User: The target is a gamma-glutamylcyclotransferase AIG2-like domain-containing protein, and the binder is a 119-residue nanobody.

Target sequence: MIYLRYLLLGTTGTTLAVFGYLWLTLLSPFTYHPPEGLPTIKSGEHQVFVYGTLRYPLVRWLVYGRTGNPEPATLEGYRRKALDLATAPKGKVEGLLLRVSAKELARLDRYERLGIRYERTRETLSNGQQVWAYRRL

Starting nanobody: DVQLVESGGGLVQAGGSLRLSCAASGFSISTVNMYWGRQAPGKGREWVSGIMYDDGTTAYAKSVKGRFTISRDNAKNTLYLQMNNLKPEDTALYYCARPDPERNAKFYWGQGTQVTVSS

Predicted complex (target, then binder):
């Protein structure tokens, strides 16, 4: 009886620690140290095409504090490959277009671990709009 | 008030050149991406070219790449489209555009200037 309780507490504690570690590495502002040489975010409005986890309202709320009302958008010349884009000349990727401030873009860069896990590239949507997108390094 | 006024359209022979201008007012073109679009008779509006405000990177539709050049003069708040080697299929009403200030993923369009390319 008591040894089973210790085993359950130990496994629960380990699970919570793993979840806490994953949260710190994915969302936390305290664990991201941007590499040197990243471009300065200019003031003004930025448009970001998202095709992975940022399509979910809860993720956007956790990352930059609002769900927004993003509109559907299509990126041609790629196909979705897990949480990345692979070049595919006849391919299309459906996603959402976010309109964000410079401060919000900085939070997106942190979430994507810009310069470490992802790069931010300029892409052309099917309607011609020029937008940011994150691609795996 | 945001206003986009296109000019420089006209009738030109195939193979010829034309330069379109778009005078912007009510905002600075140095703060937003700027675009050209066109609408041929009986067709929907399509994008032609874009220029990014932050680094000046340009983009073109496949049908015009290599023939058209987008540029801007921030001091004059004016957008340009140099059109070379014009073809009859380039005949269209050409519009200047910016991202709509209120609607995500939409454009705010000017009135347009007609370009007609004769064979």
């Amino acid at each position: 009886m008591i040894y089973l309780r210790y085993l359950l507490l130990g496994t629960t504690g380990t699970t919570l620690a793993v979840f806490g570690y994953l949260w710190l590495t994915l969302l936390s502002p305290f664990t991201y140290h941007p590499p040197e040489g990243l471009p300065t975010i200019k003031s003004g409005e930025h448009q970001v095409f998202v095709y992975g986890t940022l399509r979910y309202p809860l993720v956007r709320w956790l990352v930059y504090g609002r769900t927004g009302n993003p509109e559907p958008a299509t990126l041609e010349g790629y196909r979705r490959k897990a949480l990345d884009l692979a070049t595919a000349p006849k391919g299309k990727v459906e996603g959402l277009l976010l309109r964000v401030s410079a401060k919000e873009l900085a939070r997106l860069d942190r979430y994507e671990r810009l310069g470490i896990r992802y790069e931010r590239t300029r892409e052309t949507l099917s309607n011609g709009q020029q937008v940011w997108a994150y691609r795996r390094l | 008030d945001v206003q986009l006024v296109e000019s420089g359209g006209g009738l030109v022979q195939a193979g010829g050149s034309l330069r379109l201008s778009c005078a912007a007012s009510g905002f600075s073109i140095s703060t937003v991406n700027m675009y050209w679009g066109r609408q041929a008779p009986g067709k929907g509006r399509e994008w032609v070219s874009g220029i990014m405000y932050d680094d000046g990177t340009t983009a073109y539709a496949k049908s015009v790449k290599g023939r058209f050049t987008i540029s801007r003069d921030n001091a004059k708040n004016t957008l340009y489209l140099q059109m070379n080697n014009l073809k009859p299929e380039d005949t269209a009403l050409y519009y200047c555009a910016r991202p709509d200030p209120e609607r995500n993923a939409k454009f705010y369009w000017g009135q347009g200037t007609q370009v007609t390319v004769s064979s």

Where is the site?

Expert: It covers target strand residues H46, Q47, E71 to A73, L97, R99 and much of R122 to W132, along with loop residues K42 to E45, N69, P70 and N127. Numbering runs sequentially along each chain, without an antibody scheme. All structures and outcomes here are computed predictions, plausible but untested by experiment.

User: Does D100N, in the binder's CDR3, strengthen or weaken the complex?

Expert: It is predicted to weaken it greatly. D100 hydrogen-bonds through its backbone to target R99, while the mutant has no reliable placement. Asparagine keeps that backbone, so the contact doesn't explain the loss, though the missing charge may matter. The start remains the running best.

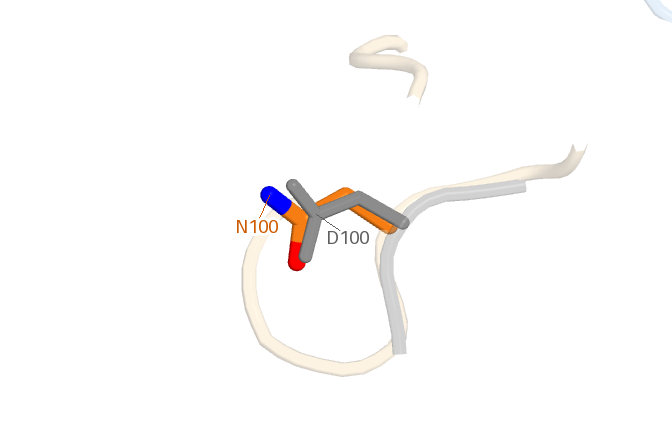
D100N, with the old side chain gray and the new one orange; target residues, blue in close-ups, are too distant to appear here. The close-ups each come from a single predicted structure, whose polar contacts are dashed; only those that persist from model to model count as bonds in the text.

User: Is the A105S mutant, also in CDR3, a better binder than the running best?

Expert: No, it is predicted to be poorer. A105 rests against target E71, and its backbone hydrogen-bonds to target N127. With serine the binding arrangement is uncertain. Its short hydroxyl may give up water without reaching a partner.

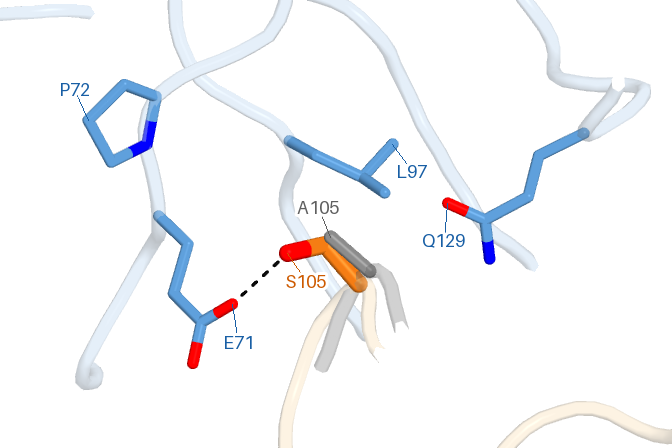
A105S beside target E71, P72, L97 and Q129.

User: Does A105N lose or gain affinity?

Expert: It gains predicted affinity and becomes the running best. Alanine's contact with target E71 goes, but the backbone bond to N127 stays. Asparagine adds hydrogen bonds to target N127 and the P72 backbone, and lies against L97. Its amide probably reaches partners that alanine and serine cannot.

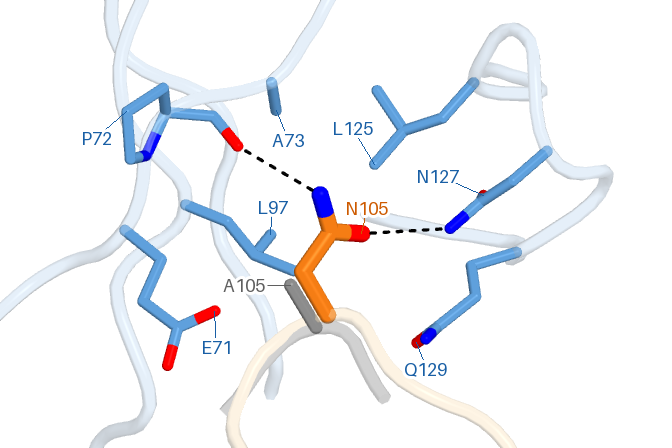
A105N among target E71, P72, L97 and N127.

User: After A59Q in CDR2, does the binder attach better?

Expert: No, it is expected to attach far less well. A59 sits against target Q130, and the mutant cannot be placed with confidence. The longer, polar side chain may not suit that close contact.

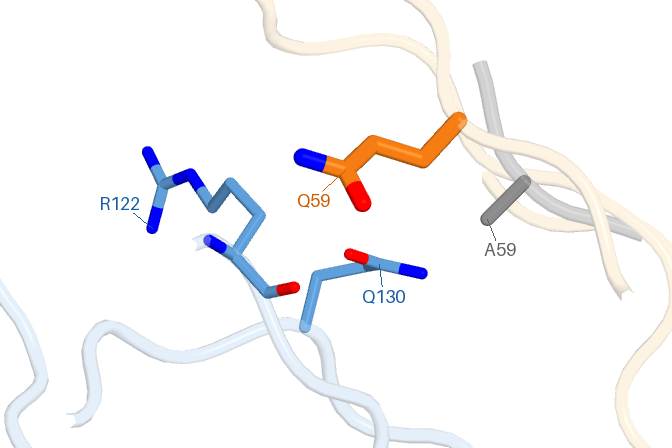
A59Q with target R122 and Q130.

User: Where does the smaller swap A59S stand against the running best?

Expert: Far behind in predicted binding. Again, alanine's contact with target Q130 gives way to an uncertain pose. Size alone cannot account for both mutants, so added polarity may be the shared problem. A59 stays.

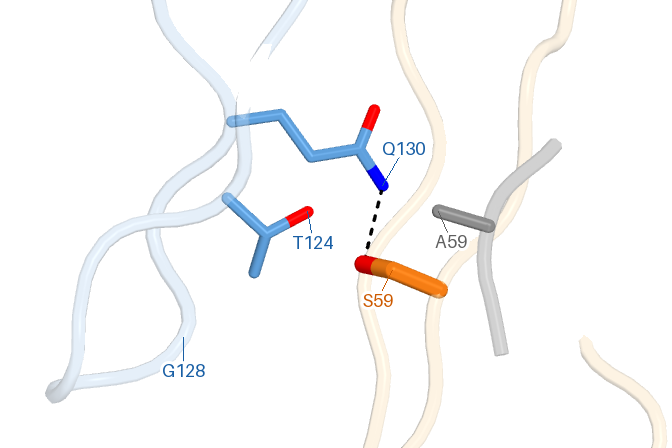
A59S with target T124, G128 and Q130.

User: Does N104D in CDR3 strengthen or weaken the complex?

Expert: It weakens the modelled complex sharply. N104 touches target E71 and L97 and hydrogen-bonds to the L97 backbone, whereas the mutant has no dependable pose. Aspartate cannot donate a hydrogen bond from its side chain, and its charge may repel E71.

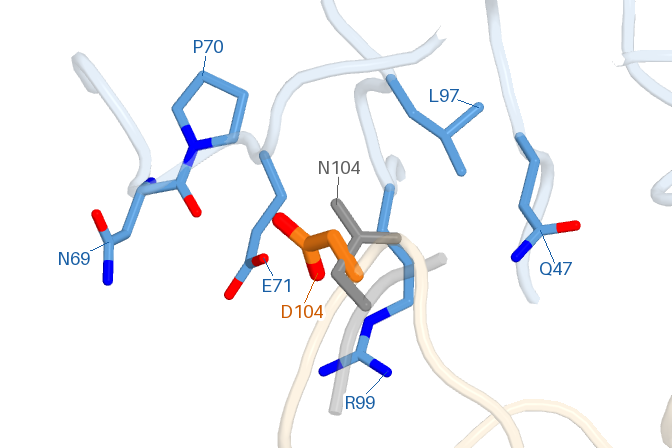
N104D near target E71, L97 and R99.

User: Is the Y53N mutant, in CDR2, a better binder?

Expert: No, they're predicted to be on par, so tyrosine stays. Y53 hydrogen-bonds to the backbones of target S43 and E45, and asparagine keeps only the E45 bond. New contacts may compensate: binder T31 and V32 engage target E45, and binder M52 meets target W132.

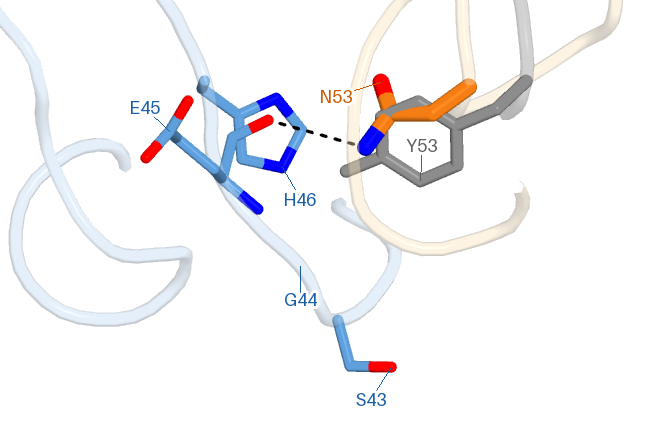
Y53N alongside target S43, G44, E45 and H46.

User: Does Y53W lose or gain affinity?

Expert: It gains a great deal of predicted affinity and joins A105N in the running best. Tryptophan gives up the bond to target S43, keeps the one to the E45 backbone, and lies across K42, S43, G44 and H46. The broader ring probably helps by covering this loop while still offering a hydrogen-bond donor.

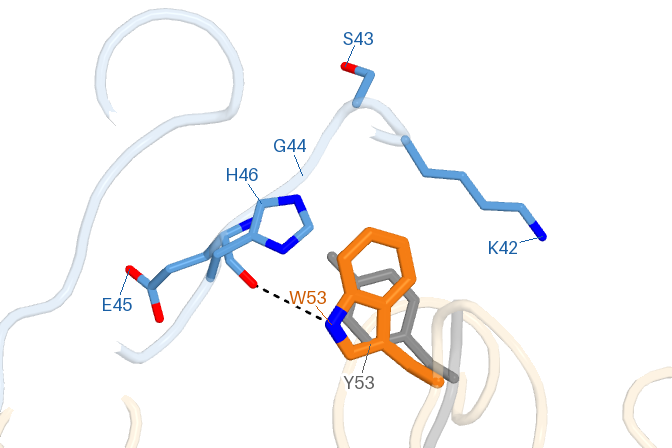
Y53W alongside target K42 through H46.

User: After F107L in CDR3, does the binder attach better?

Expert: No, its computed attachment is much poorer. Phenylalanine touches target N127 and Q129, but leucine reaches only Q129. Binder N104 also loses its contacts with target L97 and R99. New hydrogen bonds from binder W47, N104 and N105 apparently don't compensate, suggesting that the flat ring helps seat CDR3.

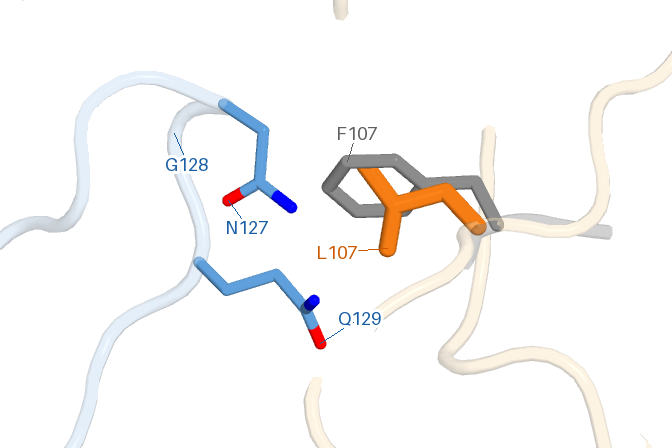
F107L beside target N127, G128 and Q129.

User: Where does N33T, in CDR1, stand?

Expert: Level with the running best in predicted binding, and it isn't kept. N33 hydrogen-bonds to the backbone of target Q130, while threonine makes no lasting contact. Binder N104 also stops resting against target L97. Both interactions seem dispensable here.

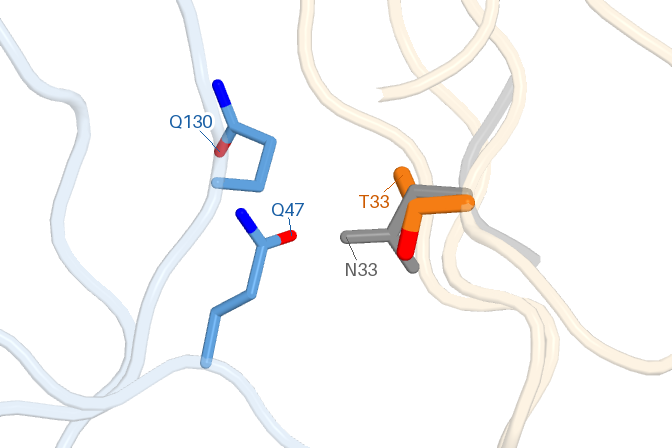
N33T with target Q47 and Q130.

User: Does N104P strengthen or weaken the complex?

Expert: Neither, by prediction, so N104 stays. Proline loses asparagine's contacts with target E71 and L97, still touches R99, and bonds through its backbone to Q129. Binder P101 takes over from D100 in bonding to target R99, and binder N105 meets target E71. The loop seems to trade one set of contacts for a comparable one.

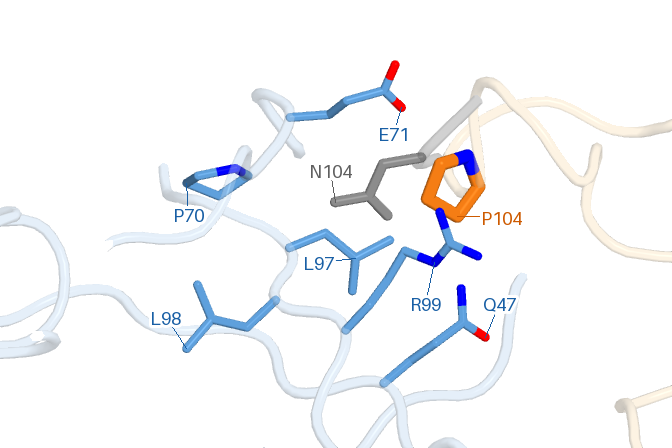
N104P near target E71, L97 and R99.

User: Is the Y35F mutant, in CDR1, a better binder?

Expert: No, it is predicted to be far poorer. Y35 lies against target Q129 and Q130 and hydrogen-bonds to the Q130 backbone. Phenylalanine lacks only the hydroxyl, yet leaves no trustworthy pose, which points to that bond as an anchor.

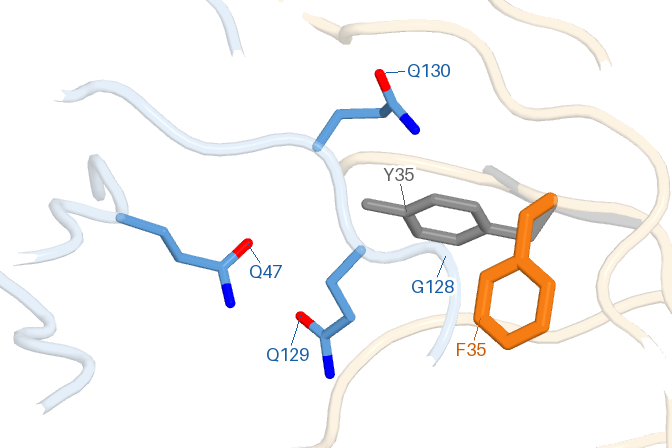
Y35F laid onto the earlier design's pose, with target Q47, G128, Q129 and Q130.

User: Does M52W in CDR2 lose or gain affinity?

Expert: It gains predicted affinity and is carried into the running best. Methionine touches target R122 and Q130, and tryptophan extends that to V131 and W132. Binder T31 and V32 engage target E45, and framework W47 bonds to the target G128 backbone, although binder W47, D54 and A59 each lose a packing contact. Wider coverage of the strands probably outweighs those losses.

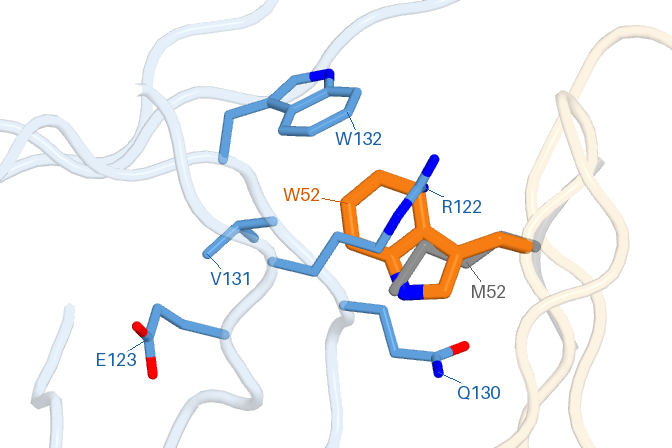
M52W with target R122, Q130, V131 and W132.

User: After D100L, does the binder attach better?

Expert: No, it is expected to attach less well. The backbone bond to target R99 goes, and leucine finds no stable partner. Binder T31 and V32 release target E45, though binder R103 gains a salt bridge to target E71, among other shifts. Taken with D100N, this suggests that aspartate helps shape CDR3.

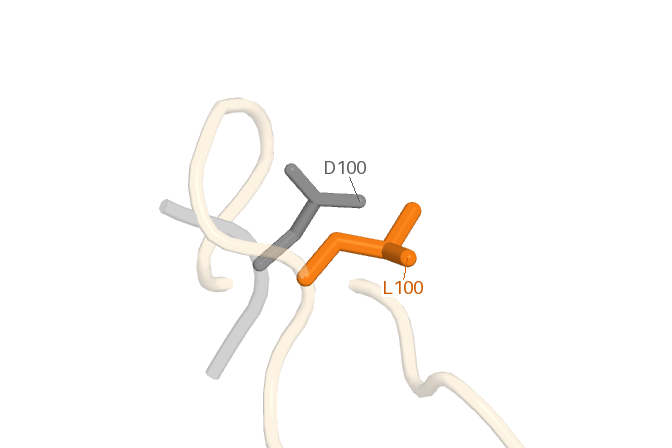
D100L, with no target residue near enough to draw.

User: Where does G50K, in CDR2, stand?

Expert: Far behind the running best in predicted binding. G50 only grazes target Q130, and the mutant has no convincing placement. There is probably too little room for a long, charged side chain.

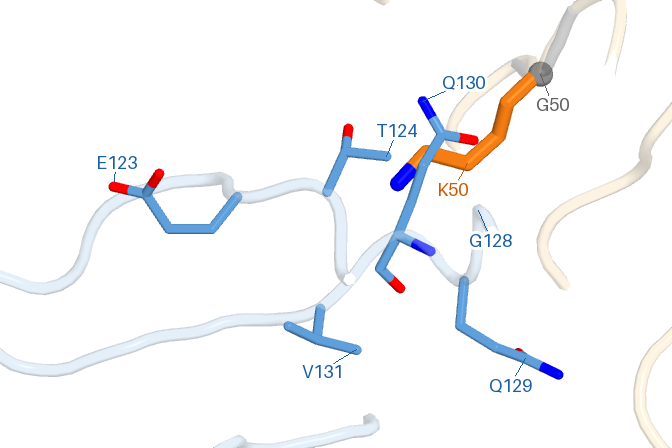
G50K laid onto the earlier design's pose, near target E123, T124 and G128 through V131.

User: Does N105H strengthen or weaken the complex?

Expert: It weakens the modelled complex severely. N105 bonds to target N127 and the P72 backbone and touches L97, but with histidine the pose is unresolved. The rigid, bulkier ring may be unable to match the amide's geometry.

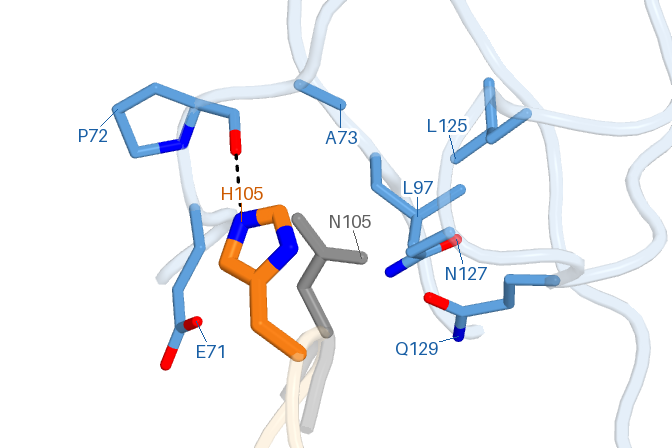
N105H among target P72, L97, L125 and N127.

User: Is the N104R mutant a better binder?

Expert: No, it is predicted to be much poorer. Arginine still touches target E71, but bonds to the backbone of N69 instead of L97. Binder T31, V32 and W53 also lose contacts with target E45. Since proline is tolerated and aspartate is not, this position may prefer a compact, neutral residue.

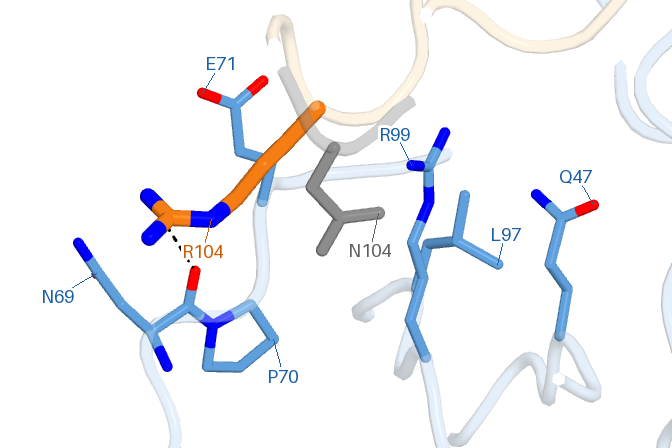
N104R near target N69, E71, L97 and R99.

User: Which design is best overall?

Expert: The one combining M52W, Y53W and A105N. Its predicted binding is far better than the start's, and its interface is modelled with confidence.

Its sequence: DVQLVESGGGLVQAGGSLRLSCAASGFSISTVNMYWGRQAPGKGREWVSGIWWDDGTTAYAKSVKGRFTISRDNAKNTLYLQMNNLKPEDTALYYCARPDPERNNKFYWGQGTQVTVSS

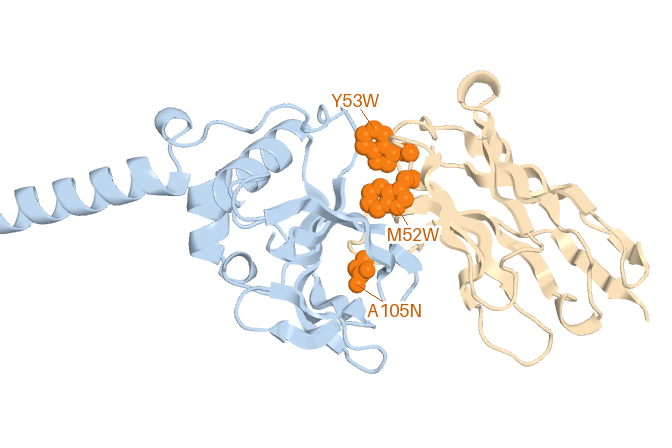
The whole final complex, with the target pale blue, the binder pale orange and side chains that differ from the start as orange spheres.

User: What does this target want from a binder?

Expert: The predictions favor broad aromatic side chains in CDR2, with W52 over target R122 and Q130 to W132, and W53 along target K42 to H46. Beside them, binder D54 and D55 form salt bridges with target R122, though no swap tests their value.

They also favor well-placed hydrogen bonds to the target's backbone, from the hydroxyl of binder Y35 to Q130 and from the amide of binder N105 to P72. In CDR3, they prefer the ring of F107 against target N127 to Q129, aspartate at 100, and a compact, neutral residue at 104. Not every hydrogen bond counts equally, since binder N33 can give up its own at no evident cost.

On the binder, the predictions argue against lysine at 50, polar replacements for A59, either charge at 104, serine or histidine at 105, and removing the hydroxyl at 35 or the ring at 107.